The target is a DUF447 family protein from Planctomycetota, possibly a single domain of it. Its site combines a strand, parts of several helices and the surrounding loops.

Target sequence: MPFQSELKIEKGNTLILEGLLTTIDSQGGCHLSAMGPRVNQSLDQFLLRPYQSSGMFGNLCASRSAVFHTTDDVLLLARVVTGSLTNVPLHRSAMNVQGFVLEESCHAWELSVESIDASHPRAEMVARVVGEHAGRSFLGFNRARHAVLEGAILVTRLGMLDHAEIVRQFRDLKILVTKTGGDREHEAFAILESRVQEAGPGEQ

Starting binder, an 82-residue minibinder: QSELAELFQEYAQEYEQYAEKVKKGKASNSVLVPIVIKLRDTLEEMKESGFDPEVIFKAKQMMLKLLMEDGDDDDDDDFLFD

Predicted complex (target, then binder):
Amino acid sequence: MPFQSELKIEKGNTLILEGLLTTIDSQGGCHLSAMGPRVNQSLDQFLLRPYQSSGMFGNLCASRSAVFHTTDDVLLLARVVTGSLTNVPLHRSAMNVQGFVLEESCHAWELSVESIDASHPRAEMVARVVGEHAGRSFLGFNRARHAVLEGAILVTRLGMLDHAEIVRQFRDLKILVTKTGGDREHEAFAILESRVQEAGPGEQ
Amino acid sequence: QSELAELFQEYAQEYEQYAEKVKKGKASNSVLVPIVIKLRDTLEEMKESGFDPEVIFKAKQMMLKLLMEDGDDDDDDDFLFD
Repeated sequence: MPFQSELKIEKGNTLILEGLLTTIDSQGGCHLSAMGPRVNQSLDQFLLRPYQSSGMFGNLCASRSAVFHTTDDVLLLARVVTGSLTNVPLHRSAMNVQGFVLEESCHAWELSVESIDASHPRAEMVARVVGEHAGRSFLGFNRARHAVLEGAILVTRLGMLDHAEIVRQFRDLKILVTKTGGDREHEAFAILESRVQEAGPGEQ
Repeated sequence: QSELAELFQEYAQEYEQYAEKVKKGKASNSVLVPIVIKLRDTLEEMKESGFDPEVIFKAKQMMLKLLMEDGDDDDDDDFLFD
């Protein structure tokens, strides 16, 4: 039986958190991905939906372990999403799973995967929280950081959506970055803009 | 290098054909899983062979486009790829 029922059936009582997932790779190193798990209100169950094509999927199958982080570091997020990150940020061994906790984040949850449904190209994994780490305070809303998050999502859809429409949305998002962003938010957005420009019209 | 790129394209075409059958109710989603694994493995081999990062990025985007066309996955969460 698929174990998506509680988290999917009760969507009104669940959230999608956007953040960063670390997994342990076959060489024992730290693999870092962006991920949007669905979580229950008590934050003790996570639904992960990795594509079976991802390196993250393979790591999760092998270790049954991960660490999910919330963060306000949108520059890190932009680098992860665009494949432009050269080194995994400072991290330490997790305490309760085979995994890694980023030294810099707002919060981290150590996850133990309880079930995997791999009958579809996009797998569904139910995980339970087995540890938590506090990090720096999340300062609240910032429209530039929101704009970078939306831009990162759009970058993952290059070639799927109309390129002119993506460019138009980036123009609107840039207004938010201009009004409320600092240097890191501007740099993050520029990385995403470069990706959109490199794709160009007619990319299918 | 060109053999790997051609193989990736062949698996992408195979995926597209079976995905169309799945959409029409003529095949199960499970037939797609082995093809996804072949796409993943071929992409990993392309990376290890030193393909231009832009070629790797375009191959990832093609694969993701194929996978997203299969259902309602886009409605439940925003995904970011690794």

The binder's second helix lies against target His120, Pro121 and Ser53, its third helix against target Tyr51 and Met160, and its aspartate-rich tail reaches target Arg49 and Arg122. All substitutions are in the binder. Every structure and binding effect described here is a computed prediction, not a measurement.

## Variant 1: Phe79Thr and Phe81Ala

The Phe79Thr/Phe81Ala variant is predicted to bind more weakly than the running best, here the starting design. Originally, tail residue Phe81 rests against target Thr156, which Phe79 only grazes. The variant cannot be placed reliably on the target. Losing hydrophobic bulk may loosen the tail, but the two effects cannot be separated.

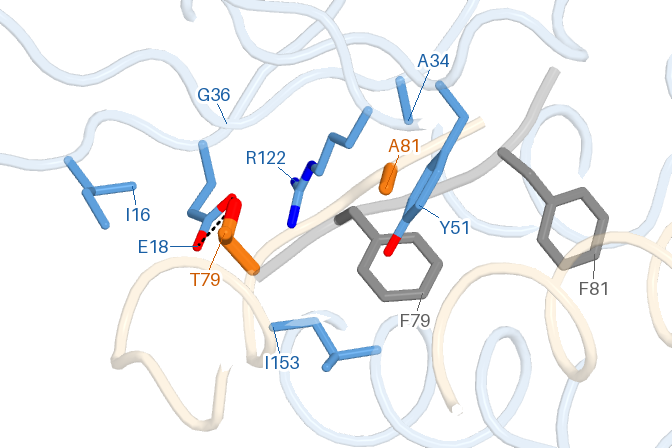
Phe79Thr and Phe81Ala with target Glu18, Ala34, Tyr51 and Ile153; in close-ups, old side chains are gray, new ones orange and target residues blue. Here and below, any dashes link polar atoms that lie close in one sampled model; only those that persist from model to model count as bonds in the text.

## Variant 2: Arg40Glu

Compared with the running best, Arg40Glu is predicted to bind more weakly. From the second helix, Arg40 hydrogen-bonds to the backbone of target Gln52 and lies against target Ser53. With glutamate, no dependable binding arrangement emerges, probably because a shorter, negative side chain cannot replace arginine as a hydrogen-bond donor.

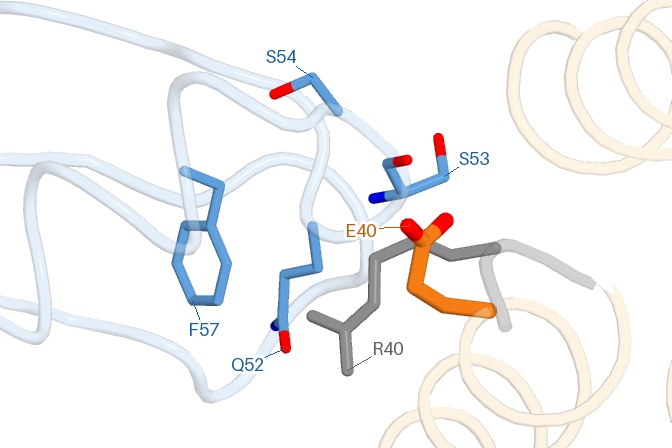
Arg40Glu with target Gln52, Ser53 and Ser54.

## Variant 3: Lys65Arg and Asp82Glu

Against the target, Lys65Arg/Asp82Glu is expected to perform on par with the running best and is not kept. Arg65, in the third helix, retains contact with target Met160 and adds a hydrogen bond to the target Gly159 backbone. Terminal Asp82 fits against target His31, Ser33 and Ser54 and bonds to the backbone of target Gly55 and Met56, whereas the longer glutamate only skims them. Gain and loss may cancel.

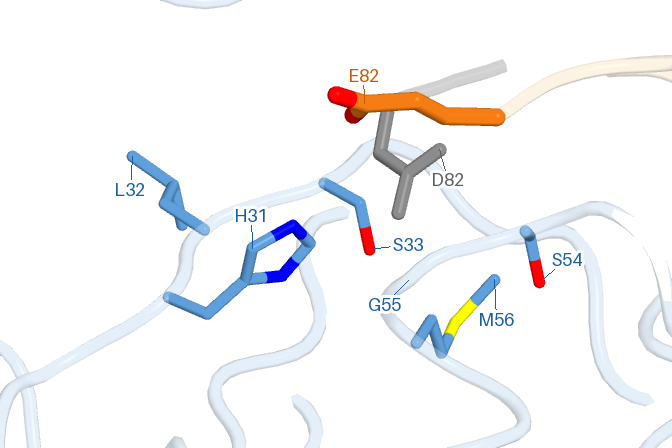
Asp82Glu with target His31, Ser33, Ser54, Gly55 and Met56.

## Variant 4: Gln61Tyr and Phe81Leu

The Gln61Tyr/Phe81Leu variant is expected to show weaker binding than the running best. Gln61, in the third helix, hydrogen-bonds to the backbone of target Val155 and Leu158, while Phe81 covers target Thr156. The variant's position on the target is uncertain. Tyrosine may be too bulky to reproduce the amide's bonds, or leucine may replace the ring poorly.

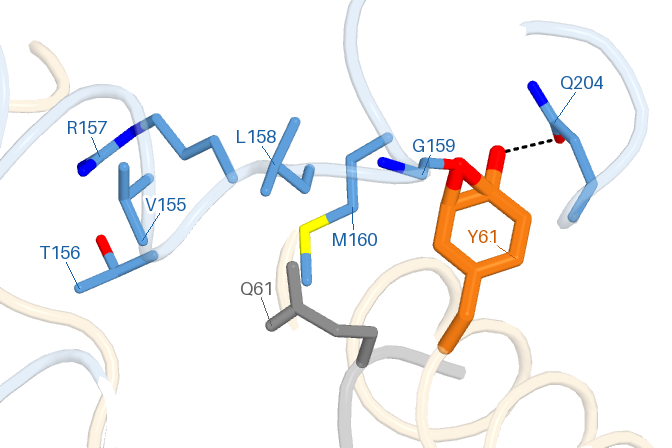
Gln61Tyr with target Val155, Thr156 and Leu158.

## Variant 5: Arg40Pro and Phe81Gln

Set beside the running best, Arg40Pro/Phe81Gln is modelled as the weaker binder. No trustworthy complex is obtained. Proline cannot supply arginine's hydrogen bond to target Gln52 and may distort the helix, while glutamine replaces the ring on target Thr156 with a polar group. Either could be responsible.

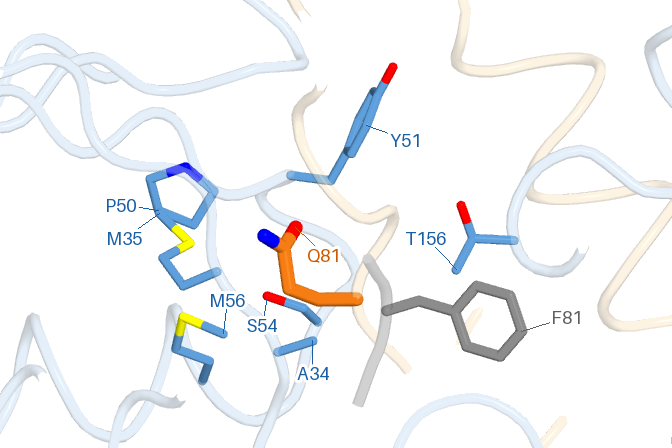
Phe81Gln with target Ala34, Tyr51 and Thr156.

## Variant 6: Asp73Ala and Asp74Asn

Asp73Ala/Asp74Asn is predicted to perform about as well as the running best, which stays unchanged. The Asp73 salt bridge to target Arg49 gives way to a hydrogen bond from the Ala73 backbone to target Arg157. Position 74, previously without a steady partner, brushes target Leu161. Binder Asp78 leaves the like-charged target Glu18 and pairs with target Arg122, so the tail may compensate by rearranging.

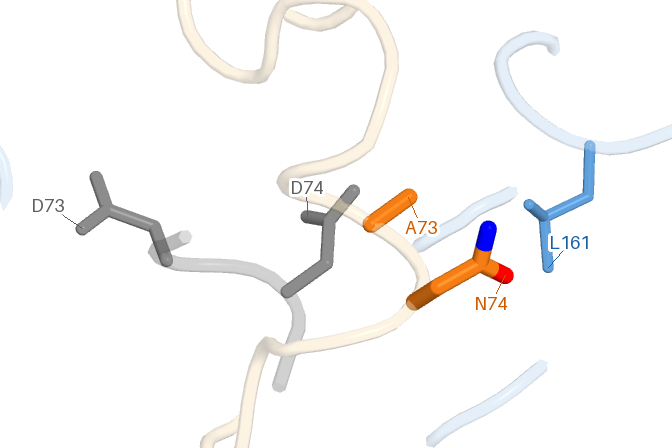
Asp73Ala and Asp74Asn with target Leu161, the old binder laid onto the new pose.

## Variant 7: Glu69Ser and Phe79Leu

The Glu69Ser/Phe79Leu variant is predicted to bind more strongly than the running best, and it takes over that role. Where Phe79 only grazed target Thr156, Leu79 settles among target Glu18, Ala34, Leu77 and Ile153, and its backbone hydrogen-bonds to target Glu18 and Gly36. Glu69, in the third helix, had no stable contact, and serine just reaches target Met160. The contacts suggest that leucine better fits a largely hydrophobic pocket, although its effect is not isolated.

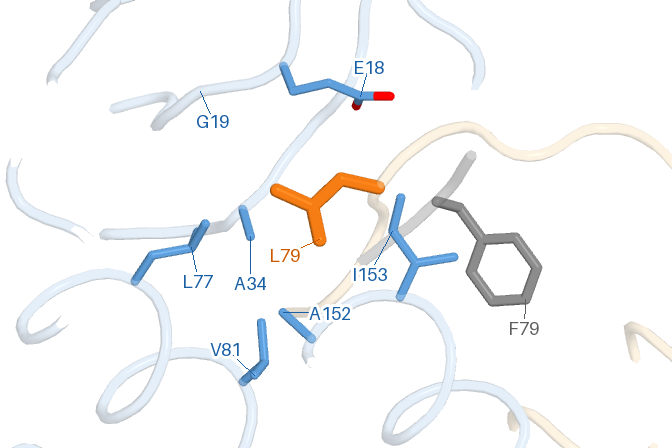
Phe79Leu with target Glu18, Ala34, Leu77 and Ile153.

## Variant 8: Asp73Asn

Asp73Asn and the running best are computed to bind about equally, so Asp73 stays. Asparagine loses the salt bridge to target Arg49 and finds no lasting replacement. Together with variant 6, this suggests that the charge pair contributes little.

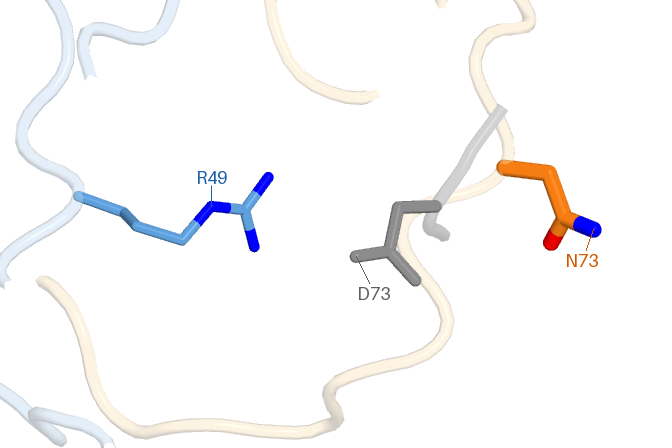
Asp73Asn with target Arg49.

## Variant 9: Leu64Lys and Leu80Gln

Against the target, Leu64Lys/Leu80Gln is expected to perform worse than the running best. Both leucines contact target Tyr51, one from the third helix and one from the tail, and without them the model finds no convincing placement. Putting a charge into the helix's hydrophobic face may be costly, but this pair alone cannot assign the loss.

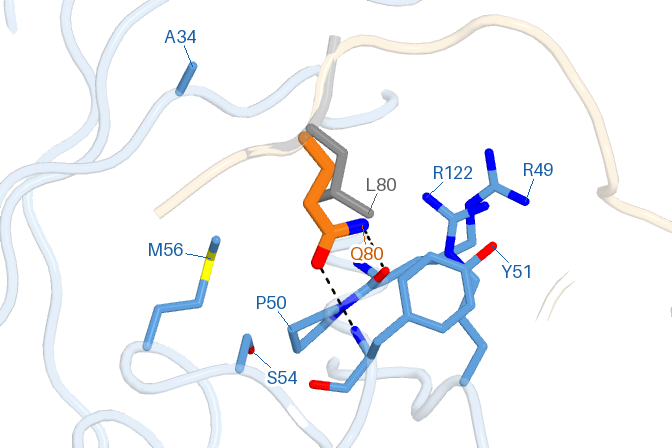
Leu80Gln with target Arg49, Pro50, Tyr51 and Met56.

## Variant 10: Leu79Ile and Leu80Gln

The Leu79Ile/Leu80Gln variant is expected to bind more strongly and becomes the running best. Ile79 keeps leucine's packing and its backbone bond to target Gly36, and also reaches target Met35 and Val81. Leu80 simply leaned on target Tyr51, whereas Gln80 hydrogen-bonds to the backbone of target Arg49 and Tyr51 and also contacts target Pro50 and Met56. Fuller packing and satisfied backbone groups may both help. Gln80's presence here points to Leu64Lys as the likely liability in variant 9.

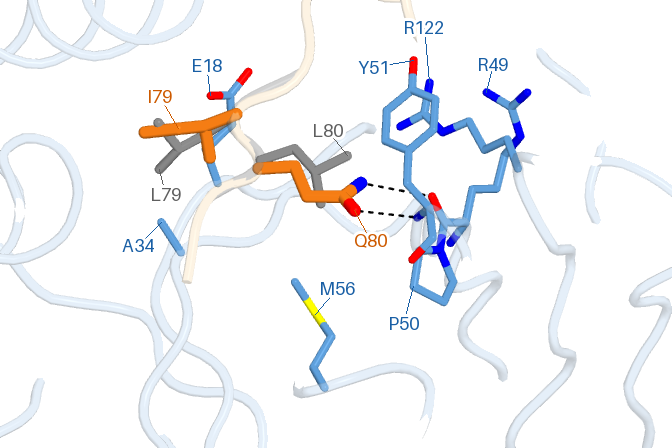
Leu79Ile and Leu80Gln with target Glu18, Ala34, Arg49, Tyr51 and Met56.

## Variant 11: Ser30Lys

Relative to the running best, Ser30Lys is predicted to bind more tightly and is carried forward. Ser30, in the second helix, hardly reaches target Ser119. Lysine lies along both target Ser119 and His120, and binder Asn29 gains contact with target Pro121. No salt bridge appears, so the benefit probably comes from the longer side chain covering this loop.

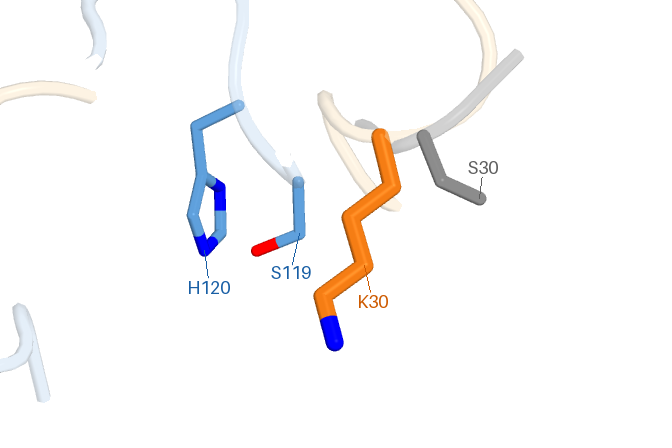
Ser30Lys with target Ser119 and His120.

## Variant 12: Leu64Trp and Leu67Ile

Leu64Trp/Leu67Ile is expected to perform worse than the running best. Both third-helix positions still touch target Tyr51, but Trp64 trades target Thr156 for Ser54, and Ile67 loses target Pro121. Since both replacements are hydrophobic, shape appears to matter here as well.

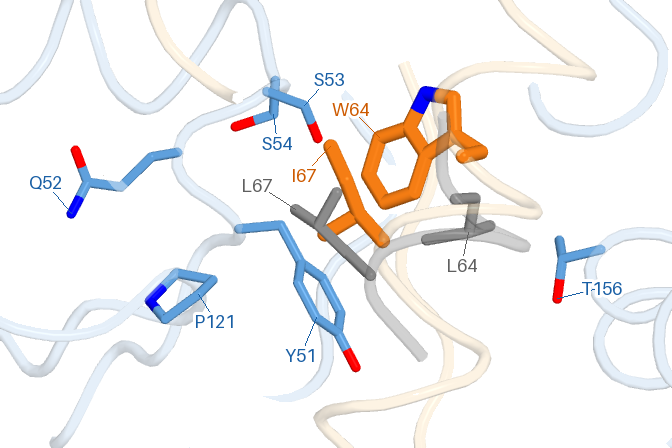
Leu64Trp and Leu67Ile with target Tyr51, Ser54, Pro121 and Thr156.

## Variant 13: Asn29Gln and Leu64Lys

The Asn29Gln/Leu64Lys variant is predicted to bind far more weakly than the running best. Gln29, in the second helix, still touches target His120 but loses asparagine's hydrogen bond to it and the contact with target Pro121. Lys64 abandons target Tyr51 and scarcely meets Thr156. Binder Lys30 and Phe57 also lose contacts. The result fits the earlier suspicion of lysine at 64, though Gln29 may share the cost.

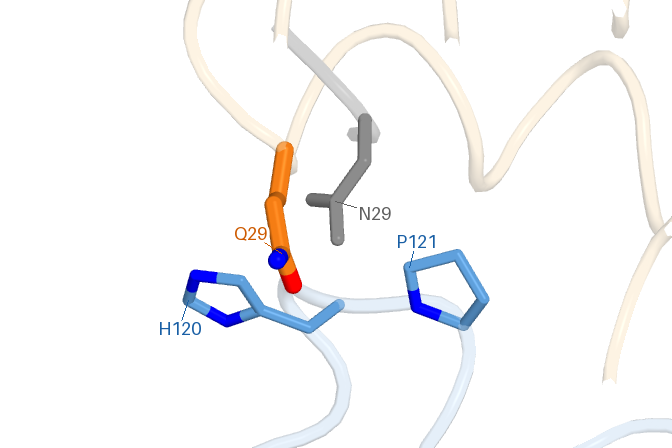
Asn29Gln with target His120 and Pro121.

## Variant 14: Val36Ser and Glu45Ala

Compared with the running best, Val36Ser/Glu45Ala is computed to bind more weakly. Both positions lie in the second helix. Ser36 contacts target Gln52 and Ser53 just as valine did, and position 45 has no steady partner in either form, so direct contacts do not explain the result. Elsewhere, binder Leu67 loses target Pro121 and binder Met68 loses target Tyr51, hinting at a shift in fit.

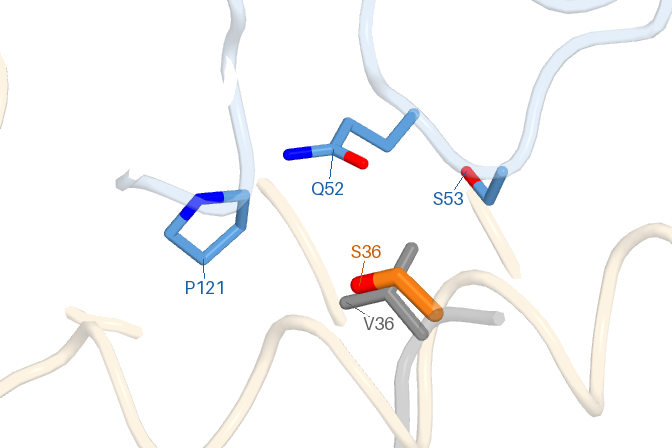
Val36Ser with target Gln52, Ser53 and Pro121.

## Variant 15: Leu32Ile and Lys65Asn

Against the target, Leu32Ile/Lys65Asn is predicted to fare worse than the running best. Ile32, in the second helix, keeps leucine's contact with target Pro121. Asn65 retains target Met160 and bonds to the target Leu158 backbone, but gives up target Gly159. Binder Lys30 loses target His120 and binder Leu64 loses target Thr156, so lost packing may outweigh the added hydrogen bonding.

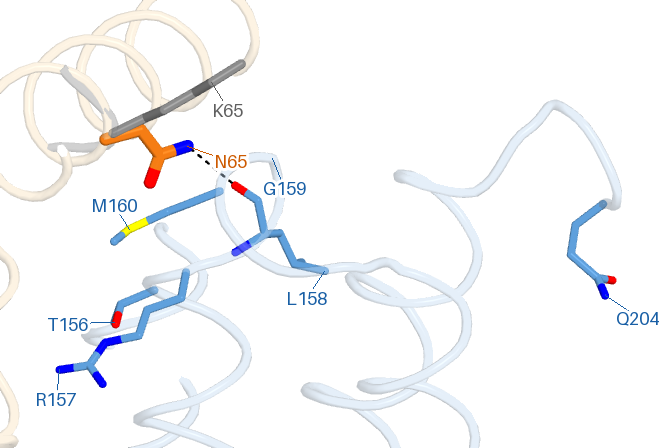
Lys65Asn with target Leu158, Gly159 and Met160.

## Variant 16: Asp74Leu and Asp78Glu

The Asp74Leu/Asp78Glu variant is expected to bind more weakly than the running best. Position 74 exchanges a glancing contact with target Arg49 for equally light ones around target Met160. Glu78 keeps the salt bridge to target Arg122 and adds one to target Arg49, but loses target Ile16. Binder Asp76 and Asp77 lose their bridges to target Arg38 and Arg157, respectively, suggesting a disturbed charge network.

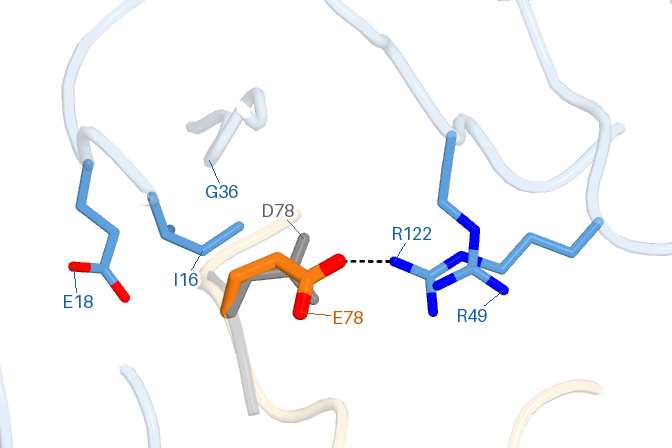
Asp78Glu with target Ile16, Gly36, Arg49 and Arg122.

## The final design

The best design overall is variant 11, which carries Ser30Lys, Glu69Ser, Phe79Ile and Leu80Gln. It is predicted to bind far better than the starting design, with a confidently modelled interface.

Final sequence: QSELAELFQEYAQEYEQYAEKVKKGKASNKVLVPIVIKLRDTLEEMKESGFDPEVIFKAKQMMLKLLMSDGDDDDDDDIQFD

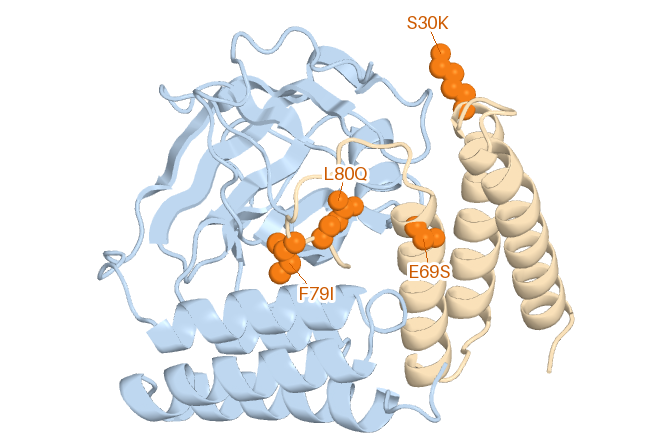
The whole final complex, with the target pale blue, the binder pale orange and side chains that differ from the start as orange spheres.

## What the target asks of a binder

In the tail, the predictions favor a branched aliphatic residue at 79 for the pocket around target Ala34, Leu77 and Ile153, and glutamine at 80 to bond with the backbone of target Arg49 and Tyr51. They support keeping Phe81 against target Val81 and Thr156, though it is never changed alone, and the short Asp82 beside target His31 and Ser33. Aspartates at 76 to 78 complement the target's basic residues, while the charge at 73 appears dispensable.

On the helices, they favor Asn29 and a long side chain such as lysine at 30 against the target His120 loop, Arg40 near target Ser53, and leucines at 64 and 67 against target Tyr51.

They argue against glutamate at 40 and, less directly because these changes come in pairs, against lysine or tryptophan at 64 and replacement of Phe81. An added hydrogen bond or salt bridge does not ensure a predicted gain when neighboring contacts are lost.